Target, the Mth938 domain-containing protein from Hippocampus comes: MSSPEIVSLSWGRMAVKGAPSPYKDCKVWPGGSRAWDWRETGTEHRPGVQVADVQEVLDKGVDLLLIGRGMNMALQVPPSTVERVTATGVQVRVLQTEAAVAEYNRLARGGANVGGVFHSTC

Starting design, a 68-residue minibinder: GPEEEFQAHLAKIKELAKVATAEQIMKEMSRYLGADEELMKRMYEAIRPLLGDEQRKTFDEAYEAFLN

Co-folded model of the target and the binder:
């Protein structure tokens, strides 16, 4: 299964190919996507992204995880979260969300086994 | 100081609002204020009255996205 293209990104709205409606924040993996709802994990901008926020994507067996940390990079990504993910053999790229989406789409179009989580506001 | 910085940011946003979309305005507000809900609310309330009807509607939607 291929990683779906993120077909648009604007403040508070992300459209993913194959998804029936846009998301505010989203998770994507080869063959799927869904809303990224921080209430599920208790995540806040600080201290930031938890392993629990990305575990569903990791469970799909991706080689590379993109994290879009917000349009203004307000979402923190603790080094400990990155270390716990990389310890499983998965590469992690943490970027401002516009850059993260661009890189994700480039990799997805190239056939990479890539997934991500993306925050589309601050 | 912090209040002087806020007023400087507000002045810049007021100029931006003359030419920008609601999305661009909200993104720029967040660039200055980050995720600070108190300051974002303050600036939202200051800018909202300056917007036209259509711009204001989309501005409210963009602000709701920031809150959620």

The site lies mostly in target loops and includes Trp11, Lys24, His45, Asn72 and Cys122. The binder meets it with helices 2 and 4 and nearby loops, and every mutation is in the binder. All structures and outcomes here are computed, with no experiment behind them.

Problem: Lysine 27 to histidine comes with alanine 65 to tryptophan. Lys27, in helix 2, contacts the target's Trp11 and Asn72 and forms a salt bridge with its Glu98. Ala65, in helix 4, makes a backbone hydrogen bond to target Lys24. What is the expected outcome?

Solution: Binding is predicted to be much impaired, and no reliable pose emerges. Tryptophan may be too bulky here, or losing the lysine may matter. The starting design remains the working design.

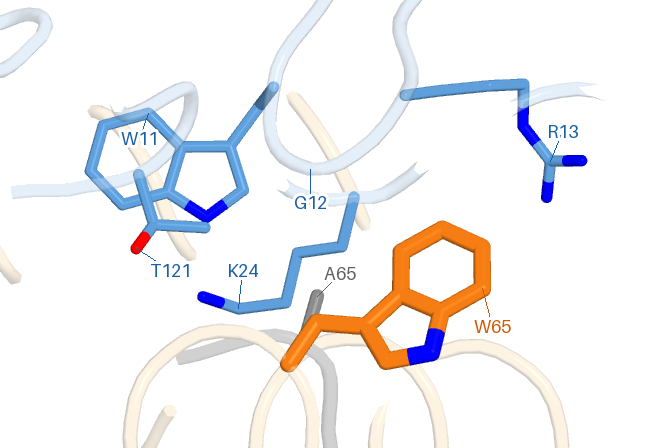
Alanine 65 to tryptophan near Trp11 and Lys24, with the old side chain gray, the new one orange and target residues blue. In every panel, a dashed line is a polar contact in that particular model; the text goes by what most predictions agree on, which may be fewer bonds.

Problem: Ala62, in helix 4, makes a backbone hydrogen bond to target Trp11. Would alanine 62 to leucine beat the working design?

Solution: Most likely, yes, and it is carried forward. Leu62 keeps the bond and also rests against Trp11, although binder Lys27 loses its backbone bond to target Asn72. The longer hydrocarbon probably buries more of the indole ring.

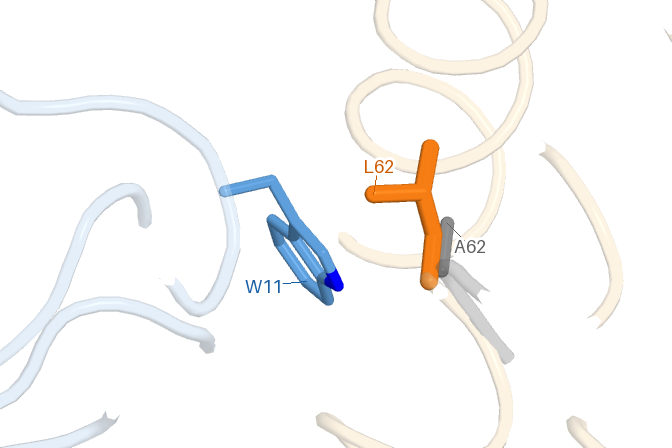
Alanine 62 to leucine beside target Trp11.

Problem: Ala35, in a loop, lies against target His45. Is alanine 35 to glycine a good idea or a bad one?

Solution: A bad one in this prediction, with a large drop and no dependable pose. Removing the methyl group probably costs the contact and loosens the loop.

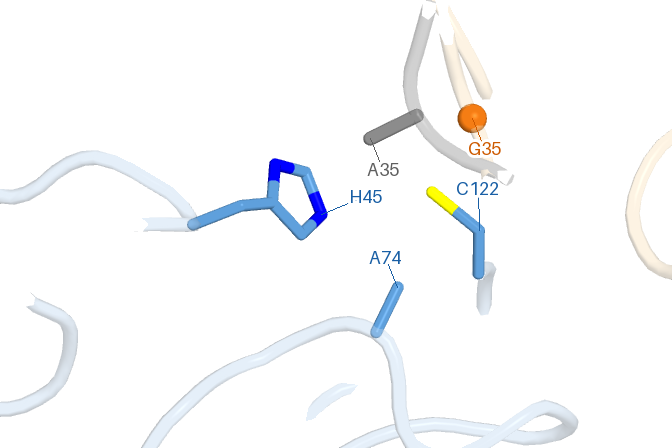
Alanine 35 to glycine, laid onto the earlier pose, near target His45, Ala74 and Cys122.

Problem: What is expected from proline 2 to glutamate, alanine 35 to leucine and asparagine 68 to glutamine? Pro2 has no lasting target contact, Ala35 touches target His45, and the terminal Asn68 makes a backbone hydrogen bond to target Lys24.

Solution: Modelled binding is impaired. Leu35 reaches the target's His45, Ala74 and Cys122, Gln68 leans on its Lys24, and Glu2 stays clear. However, binder Ala65 loses its bond to Lys24 and binder Phe66 leaves Trp11, which may outweigh the gains.

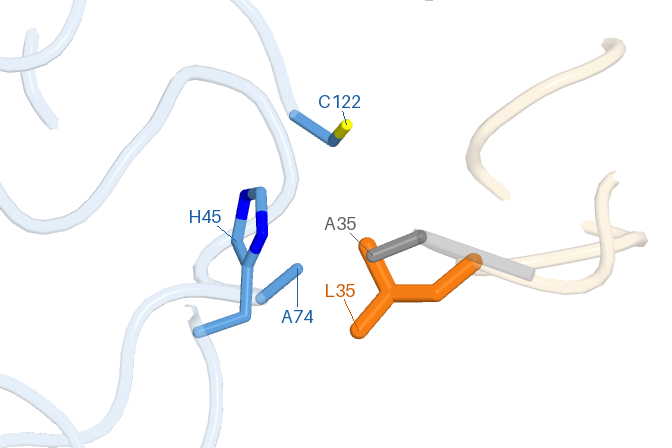
Alanine 35 to leucine near target His45, Ala74 and Cys122.

Problem: Glu23, in helix 2, lies against the target's Ser10 and Trp11 and hydrogen-bonds to the Trp11 backbone. Phe66, in helix 4, contacts target Trp11 and Cys122. Is glutamate 23 to aspartate with phenylalanine 66 to leucine predicted to bind better than the working design?

Solution: No; it is expected to fall far short, without a credible pose. Aspartate may be too short for the bond, and leucine lacks the broad aromatic face. Either could be responsible.

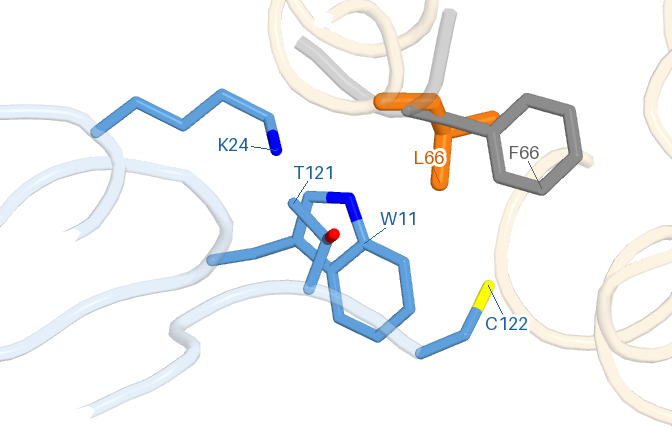
Phenylalanine 66 to leucine near target Trp11 and Cys122.

Problem: Are glutamate 23 to serine, lysine 27 to leucine and serine 30 to glutamine a good idea? Glu23 contacts target Ser10 and Trp11, and Lys27 pairs with target Glu98. Ser30, also in helix 2, touches target Trp11 and hydrogen-bonds to Asn72.

Solution: No, predicted binding plunges and the pose is uncertain. Several polar interactions are disturbed together, so the blame cannot be divided.

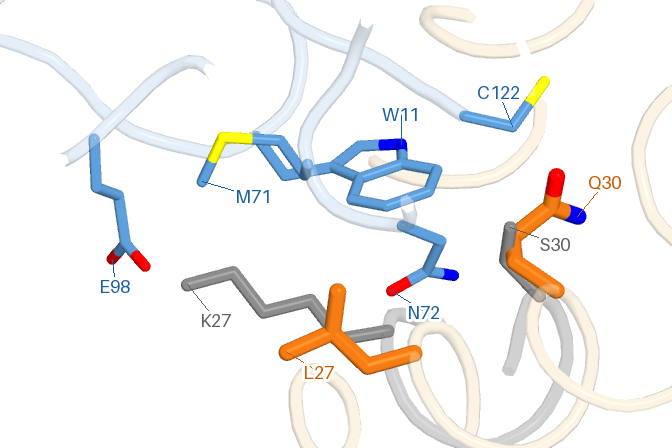
Serine 30 to glutamine and lysine 27 to leucine near target Trp11, Asn72 and Glu98.

Problem: What is the forecast for valine 19 to threonine, lysine 27 to isoleucine and alanine 35 to tyrosine? Val19, in helix 1, has no regular target contact, Lys27 pairs with target Glu98, and Ala35 touches target His45.

Solution: Binding is expected to improve, and all three join the working design. Ile27 gives up the salt bridge but meets target Trp11 and restores the backbone bond to Asn72. Tyr35 lies against His45, while Thr19 stays off the interface. Extra nonpolar surface against the two target rings may help, though no mutation earns sole credit.

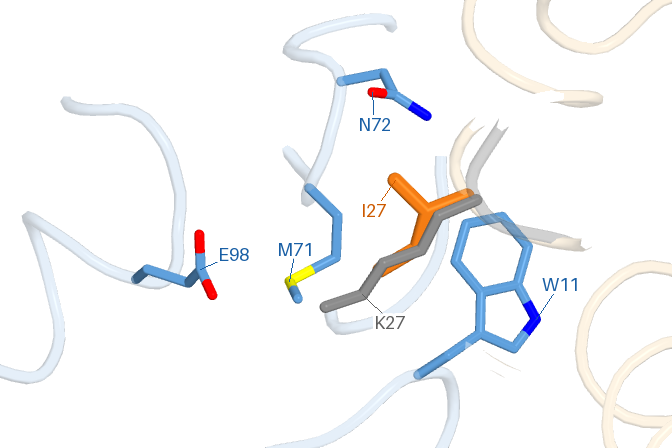
Lysine 27 to isoleucine near target Trp11, Asn72 and Glu98.

Problem: Gln55, in helix 4, makes no consistent target contact, and Asn68 has its backbone bond to target Lys24. Would glutamine 55 to asparagine with asparagine 68 to glutamate outperform the working design?

Solution: Most likely, yes, and both are kept. Asn55 still has no steady partner, while Glu68 rests against Lys24 in place of the bond. Opposite charges may help, although no salt bridge appears and neither mutation is tested alone.

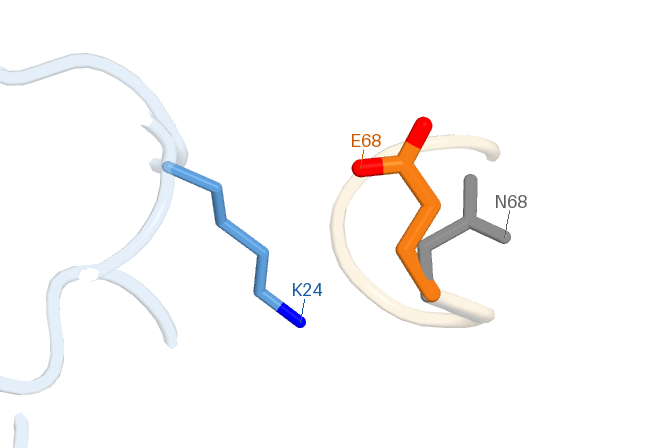
Asparagine 68 to glutamate beside target Lys24.

Problem: Arg31, in helix 2, only grazes target Asn72. Is arginine 31 to asparagine good or bad for predicted binding?

Solution: Bad, with a steep computed drop. Asn31 grazes the same residue, so the contacts offer no explanation. Asparagine's poorer fit to helices is one possibility.

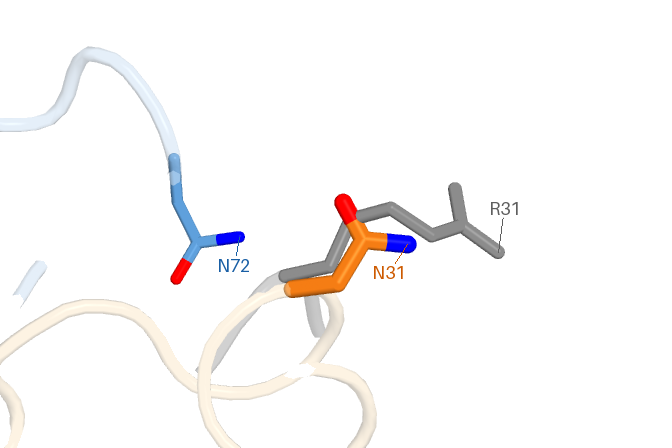
Arginine 31 to asparagine beside target Asn72.

Problem: Ser30 sits against target Trp11 and hydrogen-bonds to Asn72, while Gly34, in a loop, brushes target Cys122. What is expected from serine 30 to tryptophan with glycine 34 to methionine?

Solution: Predicted binding is severely impaired, and the binder finds no convincing position. Both mutations add considerable bulk where space may be tight.

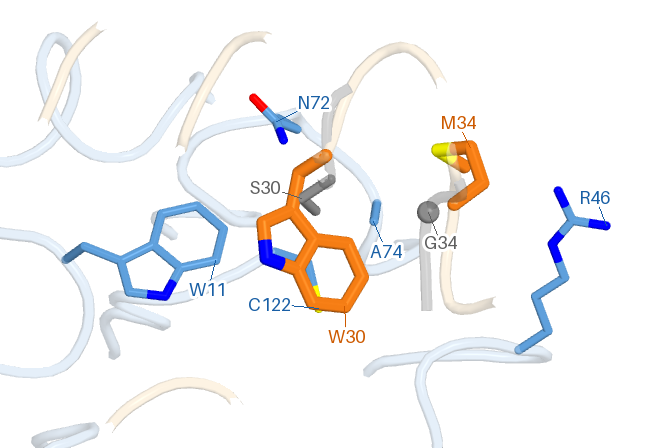
Serine 30 to tryptophan and glycine 34 to methionine near target Trp11, Asn72 and Cys122.

Problem: Ala65 makes its backbone hydrogen bond to target Lys24. If alanine 65 to glycine were built, would it beat the working design?

Solution: Probably not; it would trail by a wide margin. The bond survives, so the contacts do not show why. Glycine may fray the end of helix 4.

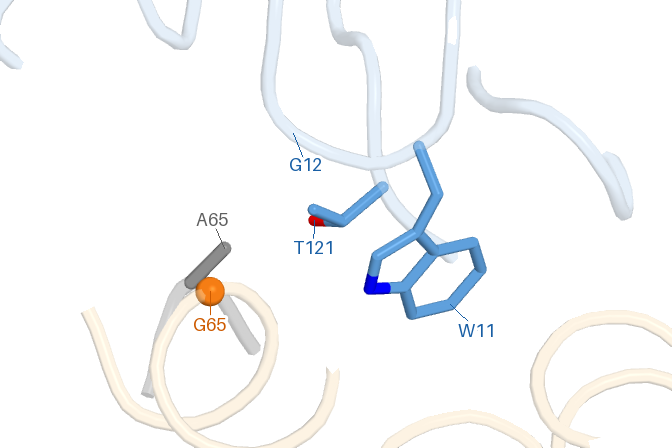
Alanine 65 to glycine near target Trp11, Gly12 and Thr121.

Problem: How about serine 30 to aspartate, arginine 31 to methionine and glutamate 68 to lysine? Ser30 contacts target Trp11 and Asn72, Arg31 skims Asn72, and Glu68 lies against target Lys24.

Solution: A poor idea, as predicted binding falls sharply and no trustworthy pose remains. Aspartate may bury a charge beside Trp11, and Lys68 may repel Lys24, but the effects cannot be separated.

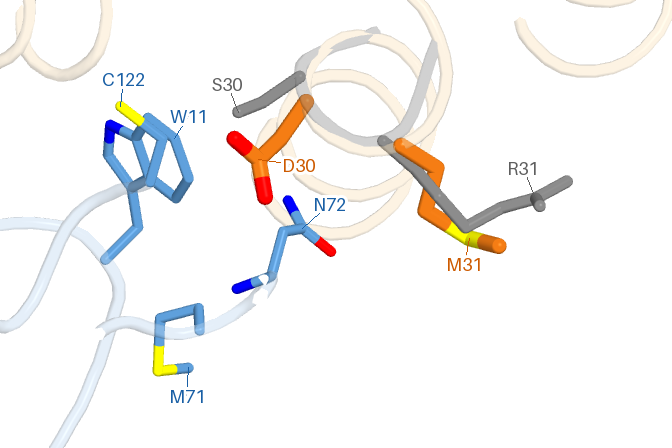
Serine 30 to aspartate and arginine 31 to methionine, laid onto the earlier pose, near target Trp11 and Asn72.

Problem: Phe66 rests against the target's Trp11 and Cys122. What outcome is expected for phenylalanine 66 to lysine?

Solution: Computed binding is far weaker, with no well-defined pose. A flexible, charged chain probably cannot replace an aromatic ring on this nonpolar patch.

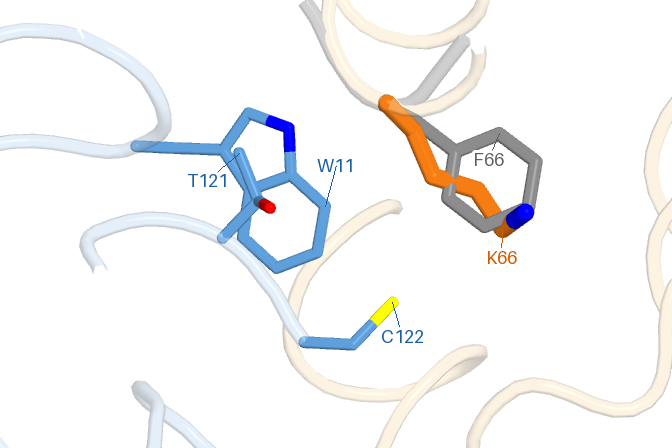
Phenylalanine 66 to lysine near target Trp11, Thr121 and Cys122.

Problem: Leu62 lies against target Trp11 and makes a backbone hydrogen bond to it. Would leucine 62 to valine come out ahead?

Solution: Probably not; it would be far behind. Val62 keeps both interactions, leaving the loss unexplained by contacts. Valine branches next to the backbone, which may suit this helix less well than leucine or alanine.

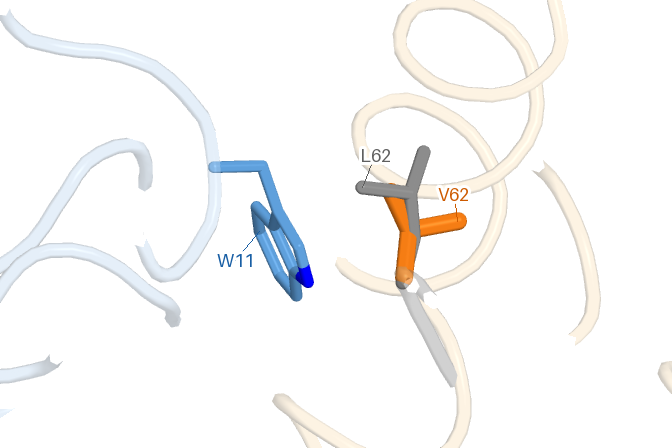
Leucine 62 to valine beside target Trp11.

Problem: Tyr35 contacts target His45, and Ala65 bonds through the backbone to target Lys24. Is tyrosine 35 to arginine with alanine 65 to tyrosine a good move?

Solution: No, modelled binding drops heavily and the pose is unresolved. As in the first round, a large ring at 65 may crowd the target, though losing Tyr35 could also matter.

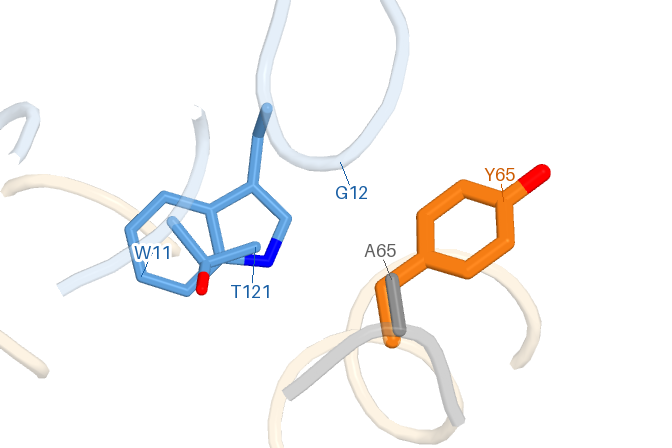
Alanine 65 to tyrosine near target Trp11, Gly12 and Thr121.

Problem: What is the outlook for arginine 31 to lysine, tyrosine 35 to histidine and glutamate 68 to valine? The old residues respectively graze the target's Asn72, touch its His45 and lean on its Lys24.

Solution: Binding is expected to weaken. Each keeps its partner, and Val68 adds a backbone bond to Lys24, so contacts do not account for the decline. The smaller ring at 35 or the lost charge at 68 may contribute.

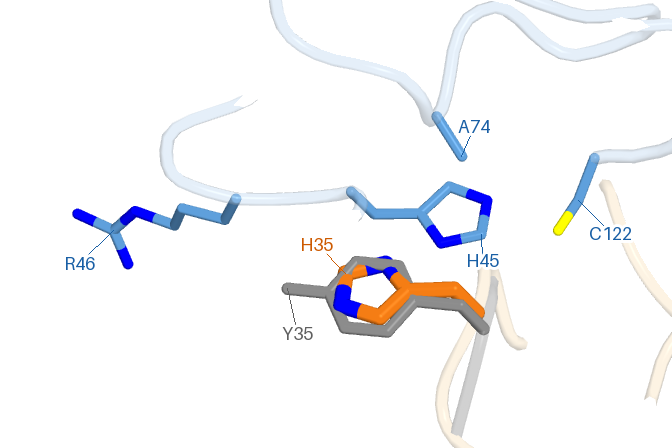
Tyrosine 35 to histidine near target His45, Arg46 and Ala74.

Problem: Glu23, Ile27 and Leu62 all touch target Trp11, with Glu23 also reaching Ser10 and Ile27 bonding to Asn72. Would glutamate 23 to glutamine, isoleucine 27 to leucine and leucine 62 to isoleucine beat the working design?

Solution: Probably not; it would fall well short, with no secure pose. Each mutation is conservative, suggesting that the fit around Trp11 depends on exact shape or charge.

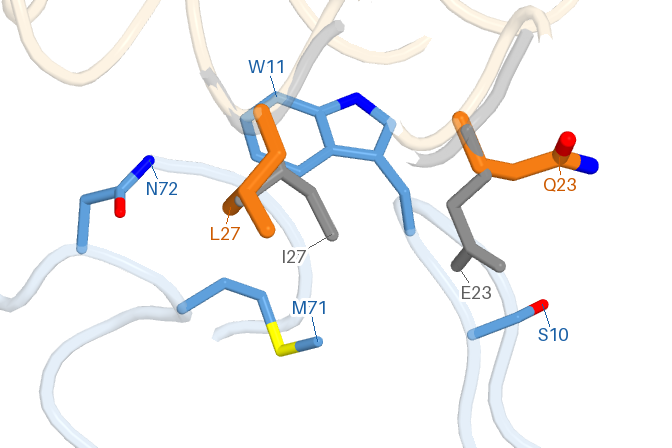
Isoleucine 27 to leucine and glutamate 23 to glutamine near target Ser10, Trp11 and Asn72.

The best design comes from the eighth round and carries Thr19, Ile27, Tyr35, Asn55, Leu62 and Glu68. It is predicted to bind far better than the start, with a confidently modelled interface.

Final design: GPEEEFQAHLAKIKELAKTATAEQIMIEMSRYLGYDEELMKRMYEAIRPLLGDENRKTFDELYEAFLE

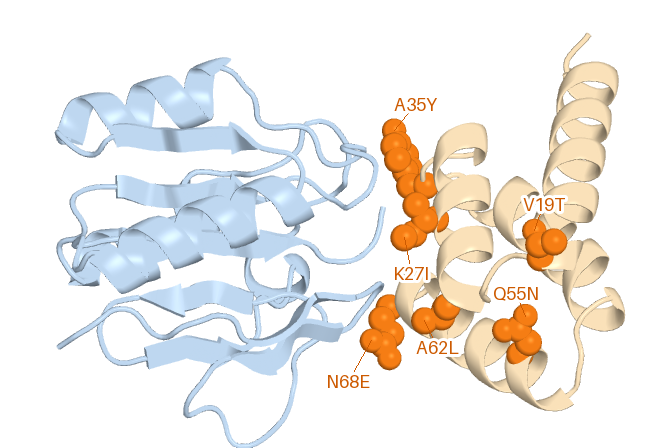
The final complex, with the target pale blue, the binder pale orange and side chains that differ from the start as orange spheres.

The predictions favor a binder that surrounds target Trp11 with nonpolar side chains: Met26, Ile27, Leu62 and the aromatic Phe66, which also reaches target Cys122. Of these, only Leu62 shows a gain on its own. Binder Glu23 and the small Ser30 add hydrogen bonds to the target's Trp11 backbone and Asn72. At the edges, the favored design puts Tyr35 against target His45, and Ala65 and the acidic Glu68 by target Lys24, while retaining Arg31.

Single mutations argue against glycine at 35 or 65, asparagine at 31, valine at 62 and lysine at 66. With less certainty, since they come in combinations, the predictions also discourage replacing Glu23 or adding bulk at 30, 34 or 65.